User: Which surface does this minibinder cover on its target, a Streptomyces anti-sigma factor antagonist?

Target: MSEREPNLDVDVEIRDARTAVLSVAGELDMDTAGRLADHLAEQLGEGRHHLVLDLSALGFMDSSGLNVLIRSVHRAREAGGDLYLAAPNPAVRRILEITGVTTTLPPHDHLAQALAAAGGGR

Starting binder: PSEAVKKFLKKLQEELEELLEGLPEYRVFVYIPDYDERVIPVKIYNEDTDKAAEVAEINVEDITEENLDEIIEEAVEEVEDFLEEEEEEAQ

Co-folded model of the target and the binder:
Amino acid sequence: MSEREPNLDVDVEIRDARTAVLSVAGELDMDTAGRLADHLAEQLGEGRHHLVLDLSALGFMDSSGLNVLIRSVHRAREAGGDLYLAAPNPAVRRILEITGVTTTLPPHDHLAQALAAAGGGR
Amino acid sequence: PSEAVKKFLKKLQEELEELLEGLPEYRVFVYIPDYDERVIPVKIYNEDTDKAAEVAEINVEDITEENLDEIIEEAVEEVEDFLEEEEEEAQ
């Protein structure tokens, strides 16, 4: 029997006064989505309103994770910044397309592109 | 969103995932979209065919603590009807 990984690892790299990179590994589901939400809220509360989310090690996402992403992009934009998604695998990318998230939050294929977009915003 | 809406999202997702336990090709998504916070679409995705459909759409303002179980039951029935139609068309 294959066991589902219940854990999520979030690594935060502060780039400058307004920008952080959050690298997400594991599974984003009902048990773990709150942890990501807490990290994003913490960065926003500390003044970093440009948030790059590196999804390259994210293996699974359900509705709980999706709702966190949607609320977080809204909060970042209200603060005058944005949320930047980088490198989702094909399954996660497809979920973003199906749910219409790509219309308002198109992901970048590579982390470097997301970082460039975050650095270009004022 | 209200506590009633948060409870609704969680309970509906759990019931729909339980409904789909015997159908591993299907995924369900219940969310509040960025473009319209007054609706909750219910989308079903078939991983084998790569096809998705919006099977139900709930108005957030209709959800209260008193009626959330009824609205959940109605949404589950809509998904059941969709899955039955999918089965008939596959034959």
């Amino acid at each position: 029997m294959s066991e589902r990984e219940p854990n999520l690892d979030v690594d935060v790299e502060i780039r400058d006064a307004r920008t952080a990179v959050l690298s997400v590994a594991g599974e984003l589901d009902m048990d773990t989505a709150g942890r990501l939400a807490d990290h994003l809220a913490e960065q926003l509360g500390e003044g970093r309103h440009h948030l790059v989310l590196d999804l390259s090690a994210l293996g699974f996402m359900d509705s709980s994770g999706l709702n966190v992403l949607i609320r977080s992009v809204h909060r970042a934009r209200e603060a005058g910044g944005d949320l930047y998604l980088a490198a989702p695998n094909p399954a996660v990318r497809r979920i973003l397309e199906i749910t219409g998230v790509t219309t308002t939050l198109p992901p970048h294929d590579h982390l470097a592109q997301a970082l460039a977009a975050a650095g270009g915003g004022r | 969103p209200s506590e009633a809406v948060k409870k609704f999202l969680k309970k509906l997702q759990e019931e729909l995932e339980e409904l789909l336990e015997g159908l591993p090709e299907y995924r369900v998504f219940v969310y509040i979209p960025d473009y319209d916070e007054r609706v909750i679409p219910v989308k079903i995705y078939n991983e084998d065919t790569d096809k998705a459909a919006e099977v139900a759409e709930i108005n957030v303002e209709d959800i209260t603590e008193e009626n959330l179980d009824e609205i959940i039951e109605e949404a589950v029935e809509e998904v059941e009807d969709f899955l039955e139609e999918e089965e008939e068309e596959a034959q």

Advisor: It covers a largely helical face, where the target's nonpolar L66, I95 and I98 lie among polar S63, N67, R94 and T99, bordered by loop residues M30 and F60 to D62. All structures and binding outcomes here are computed, and none is measured. Each trial makes replacements in the incumbent, the best binder so far.

User: In the binder's first helix, L9 has no steady contact and E14 rests on target M30. Does L9→M + E14→M compromise recognition?

Advisor: No, predicted recognition improves, and this becomes the incumbent. M9 grazes target N67, while M14 stays against target M30. Methionine plausibly suits that nonpolar neighbour better than glutamate does, though either replacement could be responsible.

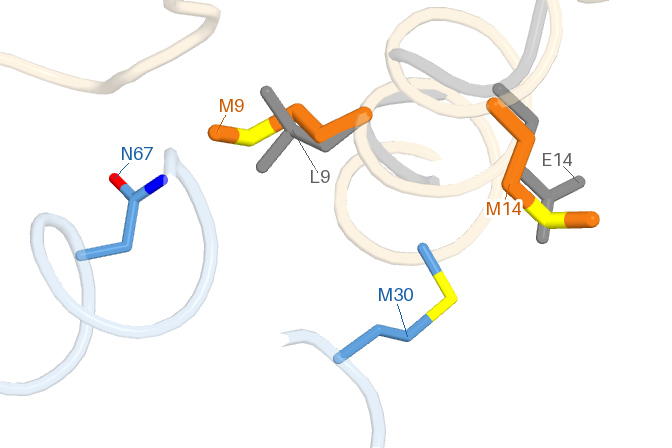
L9→M + E14→M, with old side chains gray, new ones orange, and target M30 and N67 blue. Dashes in these pictures mark polar contacts in a single prediction; the discussion ignores those that don't recur across predictions.

User: F29, on the binder's first strand, contacts target D62, I95, I98 and T99. D50, on the third, holds target R94 by a salt bridge and a backbone hydrogen bond. With F29→Y + D50→S, does the binder become less sticky?

Advisor: Yes, far less sticky in the prediction. Y29 keeps the same neighbours, but uncharged S50 retains only the backbone bond. Binder R27 also lets go of target F60 and M61, so the damage may extend beyond the salt bridge.

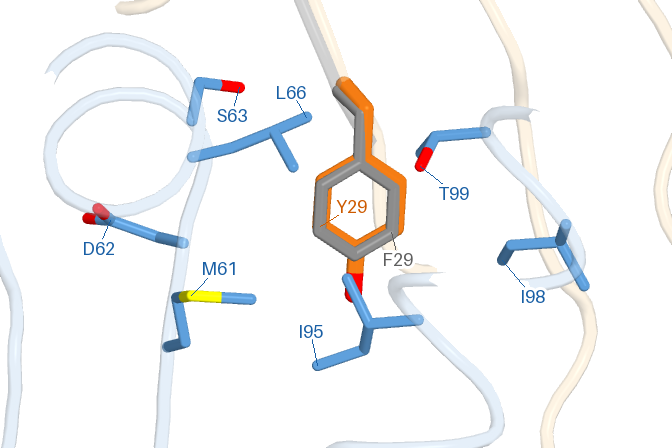
F29→Y beside target D62, I95, I98 and T99.

User: Binder loop residue D34 hydrogen-bonds to target T104, and F29 lies against the patch around target I95. Would F29→T + D34→Y tighten or loosen the grip?

Advisor: Loosen it greatly, as modelled. T29 contacts only target S63, Y34 just brushes target I70, and binder Q13 loses its hydrogen bond to S63. Threonine is probably too small to stand in for the ring.

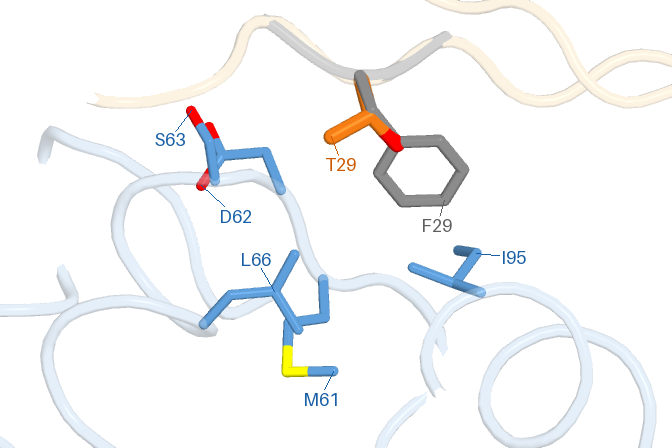
F29→T near target S63 and I95, with the old binder laid onto the new pose.

User: First-strand R27 leans on target F60 and hydrogen-bonds to the backbone of target M61, near binder F29's patch. Predict the consequence of R27→F + F29→Y for engagement.

Advisor: Weaker engagement is expected. Both rings keep their positions' packing partners, but phenylalanine cannot supply the bond to M61. That loss may be the cause, although Y29's added hydroxyl could also contribute.

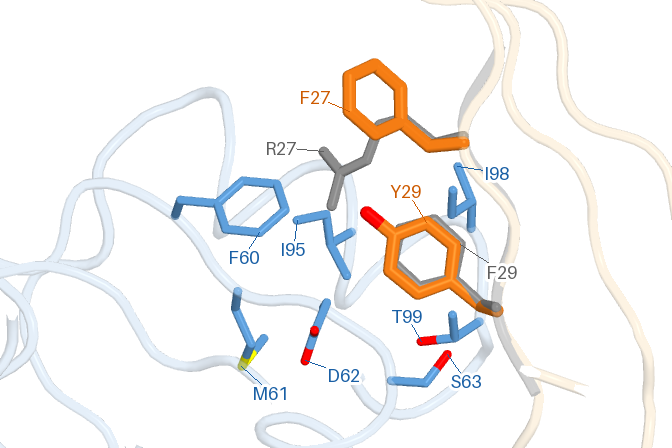
R27→F + F29→Y beside target F60, M61 and I95.

User: On the binder's second strand, K43 hydrogen-bonds to the backbone of target I98, and Y45 lies against target R94 and I98. Is K43→N + Y45→F harmful or helpful?

Advisor: Harmful, by prediction. N43 and F45 preserve those contacts, so the local picture offers little explanation. Elsewhere, binder D34 parts from target T104.

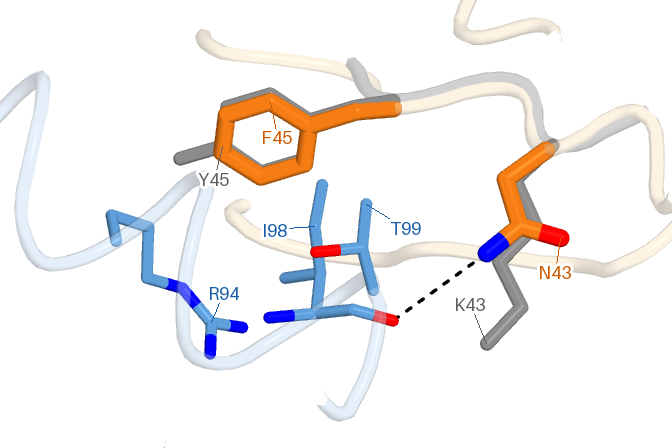
K43→N + Y45→F beside target R94, I98 and T99.

User: K10, in the binder's first helix, skims target M30, while R27 holds target F60 and M61. Would K10→R + R27→L strengthen the grip?

Advisor: No, it weakens the predicted grip. R10 settles against M30, but L27 hardly reaches F60 and cannot bond to M61, and binder D34 leaves target T104. The added packing seems insufficient to offset those losses.

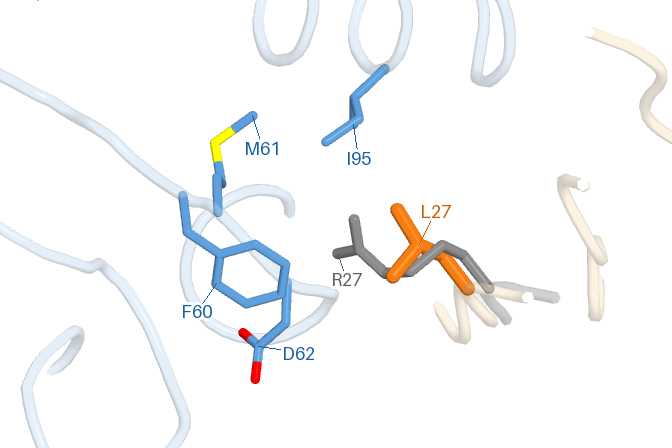
R27→L beside target F60 and M61.

User: First-strand V30 makes backbone hydrogen bonds to target S63 and N67. Binder loop residue Y31 contacts target L66, I70 and T99, bonding to T99's backbone. Does V30→F + Y31→E compromise recognition?

Advisor: Yes, computed recognition is severely compromised. F30 keeps S63 but loses N67, and E31 gives up L66 and the T99 bond. Binder Q13 also leaves S63. A carboxylate probably suits this greasy patch poorly, though F30's bulk may share the blame.

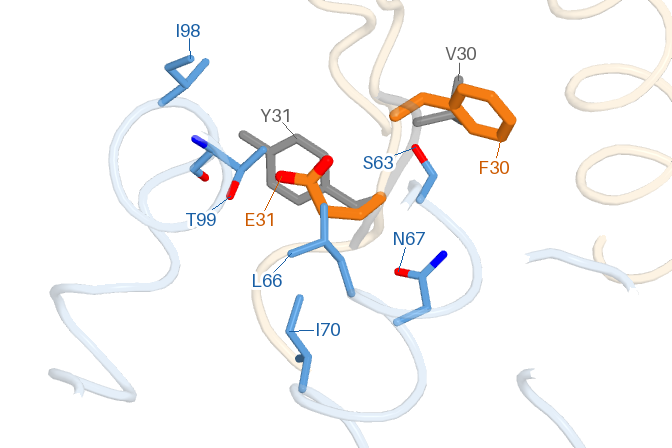
V30→F + Y31→E among target S63, L66, N67, I70 and T99.

User: Binder R27 and K43 bond to the target backbone at M61 and I98, respectively. With R27→A + K43→R, does the binder become less sticky?

Advisor: Yes, it is predicted to be much less sticky. A27 makes no lasting contact, and R43 merely grazes target I98 and T99. Losing both bonds likely outweighs the new packing of binder Y35 against target R71 and H74.

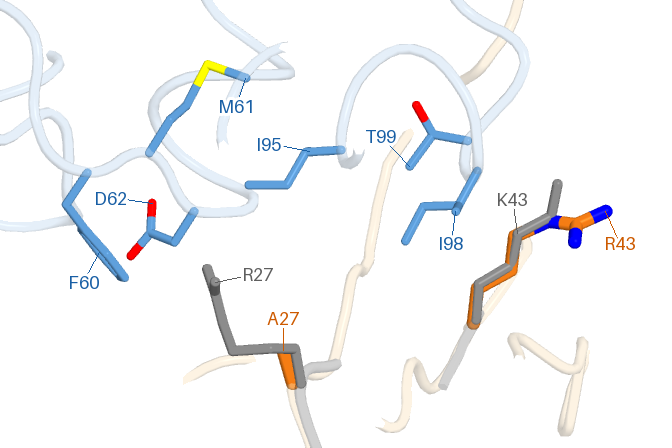
R27→A + K43→R near target F60, M61, I98 and T99.

User: First-strand V28 brushes target S63, and second-strand Y45 rests on target R94 and I98. Would V28→A + Y45→W tighten or loosen the grip?

Advisor: Tighten it, in the model, so both join the two methionines in the incumbent. A28 still brushes S63, while W45 adds target I95 to its partners. The larger ring plausibly covers more nonpolar surface, though its effect is not isolated. Binder D34 loses target T104 here too, suggesting that contact is dispensable.

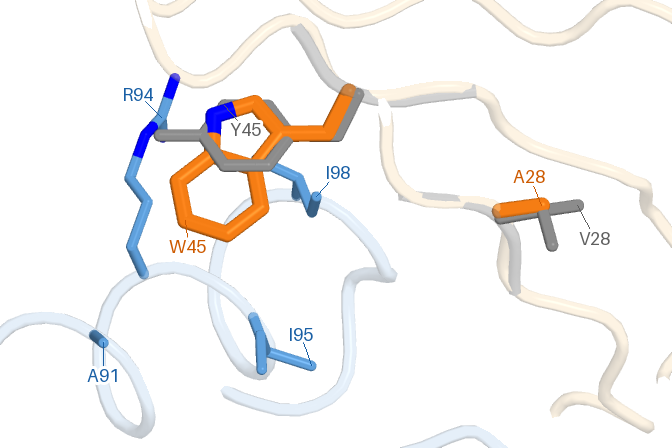
V28→A + Y45→W with target A91, R94, I95 and I98.

User: First-helix E17 sits near the similarly charged target D62, and binder D50 forms a salt bridge with target R94. What does E17→N + D50→I mean for engagement?

Advisor: Probably far weaker engagement, according to the prediction. No reliable bound arrangement emerges, so the new contacts are unknown. Isoleucine cannot form a salt bridge, which may cost more than any relief of repulsion near D62 repays.

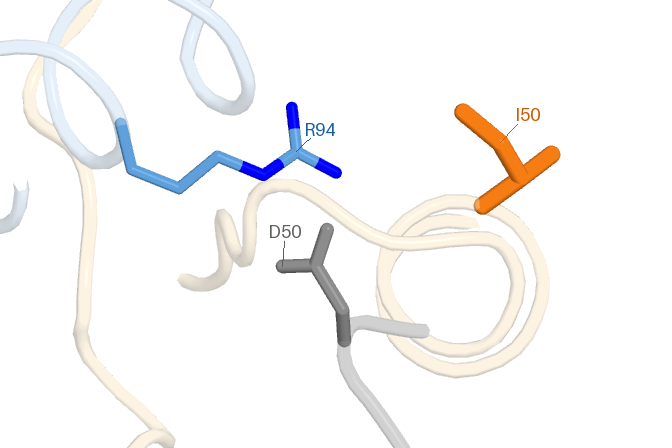
D50→I beside target R94, with the variant laid onto the earlier design's pose.

User: Binder R27 bonds to target M61, and V30's backbone to target S63 and N67. Is R27→P + V30→A harmful or helpful?

Advisor: Very harmful to predicted binding, with no trustworthy pose to inspect. Proline lacks both arginine's bonding side chain and a backbone amide hydrogen, so it may disturb the strand as well as the interface.

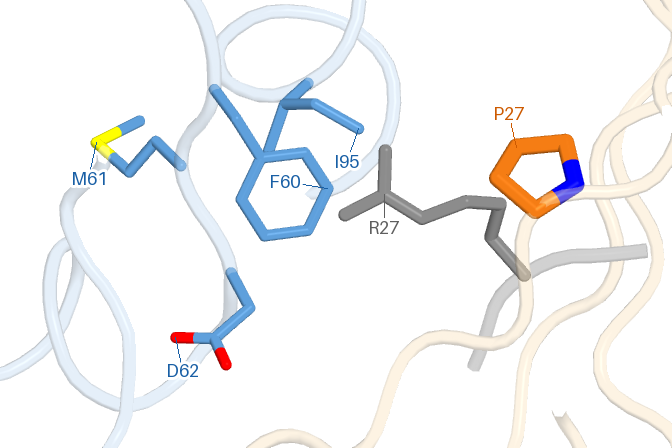
R27→P with target F60, M61 and D62.

User: First-helix Q13 touches and hydrogen-bonds to target S63, while R27 holds target F60 and M61. Would Q13→D + R27→Q strengthen the grip?

Advisor: No, predicted binding stays roughly where it is, and the incumbent stands. D13 keeps the S63 bond, albeit near negative target D62. Q27 preserves both the F60 packing and the M61 bond, suggesting that these matter more than a positive charge.

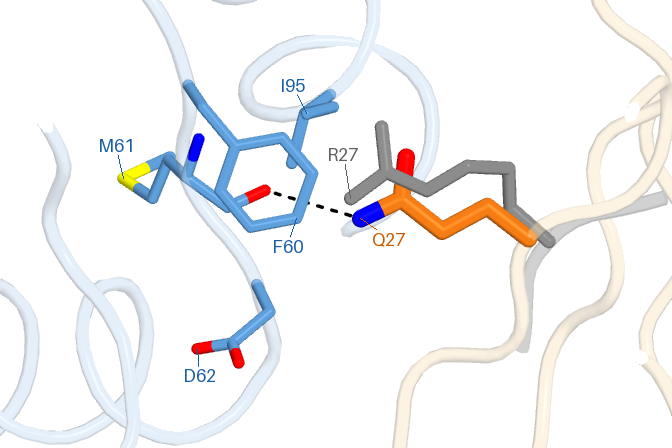
R27→Q beside target F60, M61 and D62.

User: Binder Y31 nestles against target L66, I70 and T99 and bonds to T99's backbone, whereas second-strand I40 has no steady contact. Does Y31→F + I40→V compromise recognition?

Advisor: Yes, modelled recognition suffers. F31 retains packing with L66 and T99 but loses the bond and I70. The missing hydroxyl is the likely reason, although V40, still off the interface, could affect the fold.

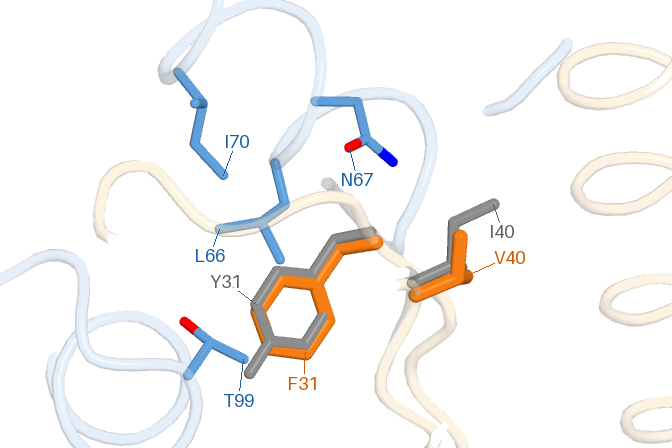
Y31→F + I40→V with target L66, I70 and T99.

User: Binder loop residue P33 grazes target I70, and R27 engages target F60 and M61. With R27→V + P33→I, does the binder become less sticky?

Advisor: Yes, expected stickiness falls sharply. V27 has no stable contact, and I33 only skims target I70, T99, G100 and V101. Such light touches apparently cannot replace what a long, polar side chain supplies at position 27.

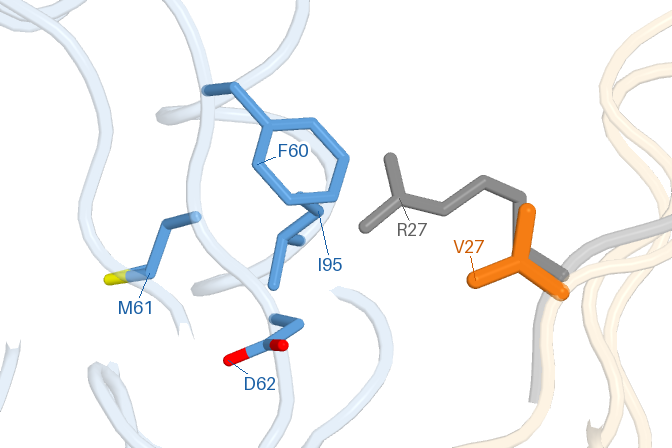
R27→V near target F60 and M61.

User: Binder Q13 bonds to target S63, and P33 lightly meets target I70. Would Q13→D + P33→L tighten or loosen the grip?

Advisor: Likely neither, as computed, so the incumbent stays. D13 again keeps its bond, and L33 lies against target I70, G100 and V101. Repulsion between D13 and target D62 might cancel a packing gain, or both replacements may simply be neutral.

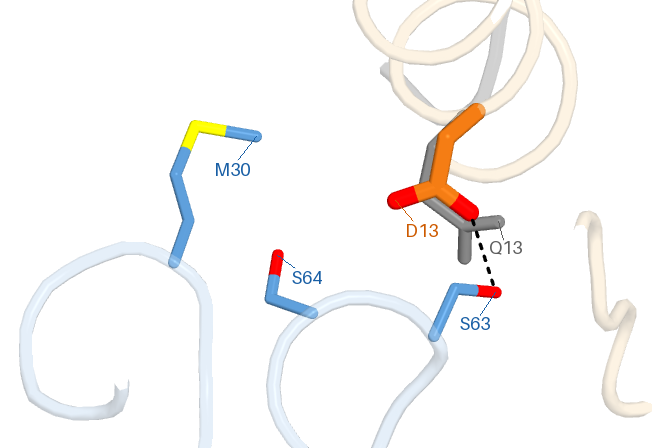
Q13→D near target M30, S63 and S64.

User: Binder F29 sits against target D62, I95 and I98, while binder Y31 covers target L66 and I70 and bonds to T99. Is F29→W + Y31→R harmful or helpful?

Advisor: Very harmful, by prediction. The modelled complex is too uncertain to read contacts from. Tryptophan may be too bulky for phenylalanine's place, and arginine would bring a charge to a largely nonpolar patch.

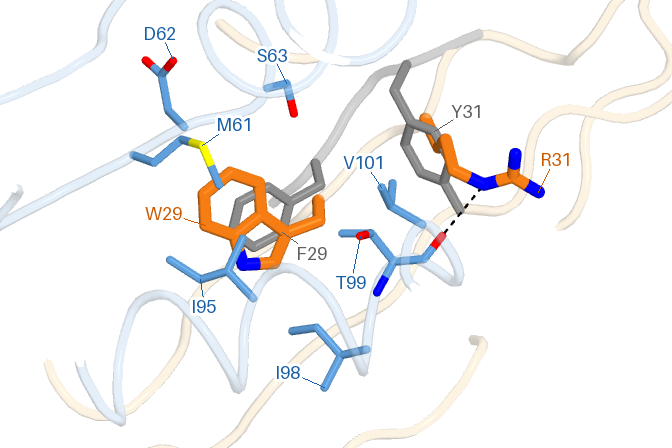
F29→W + Y31→R with target D62, I95, I98 and T99.

User: In the binder's first helix, M9 brushes target N67 and Q13 bonds to target S63. Would M9→L + Q13→R strengthen the grip?

Advisor: No, the predicted grip is much weaker. L9 makes no steady contact, R13 touches S63 without bonding, and binder K10 leaves target M30. Those losses may explain the drop, which comes despite a new salt bridge from binder D34 to target R77.

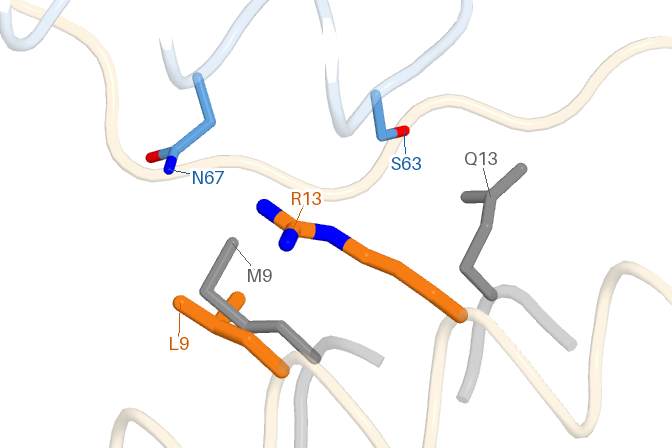
M9→L + Q13→R near target S63 and N67.

User: Which design is best overall?

Advisor: The incumbent carrying L9→M + E14→M + V28→A + Y45→W. It is predicted to bind better than the starting binder, and its interface is modelled with confidence.

Final binder: PSEAVKKFMKKLQMELEELLEGLPEYRAFVYIPDYDERVIPVKIWNEDTDKAAEVAEINVEDITEENLDEIIEEAVEEVEDFLEEEEEEAQ

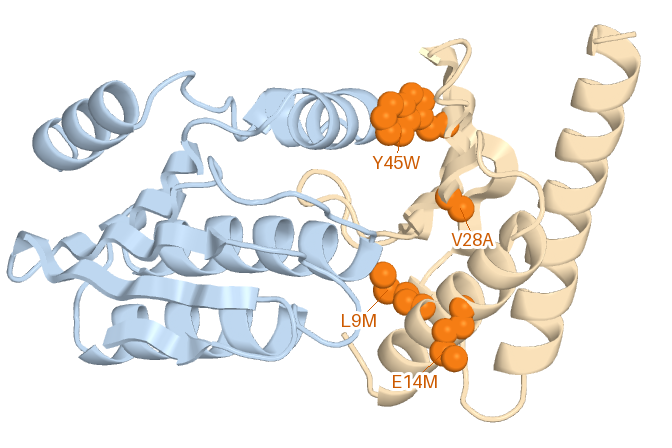
The whole final complex, with the target pale blue, the binder pale orange, and side chains that differ from the start as orange spheres.

User: What does this target want from a binder?

Advisor: The predictions favor aromatic rings over its nonpolar face: phenylalanine at binder position 29 and tryptophan at 45 against target I95 and I98, and tyrosine at 31 against target L66 and I70, bonding to T99. Around these, they favor a long hydrogen-bond donor at 27, arginine or glutamine, for target F60 and M61, aspartate at 50 for target R94, and glutamine or aspartate at 13 for target S63. The best design also has methionine at 14 against target M30, lysine at 43 bonding to target I98, and backbone bonds from binder V30 and I32 to the target helix bearing S63 and N67.

Because the replacements come in pairs, each single-position preference is an inference. With that caution, the predictions argue against nonpolar residues or proline at 27, replacing either ring at 29 and 31, arginine at 13, and giving up the negative charge at 50.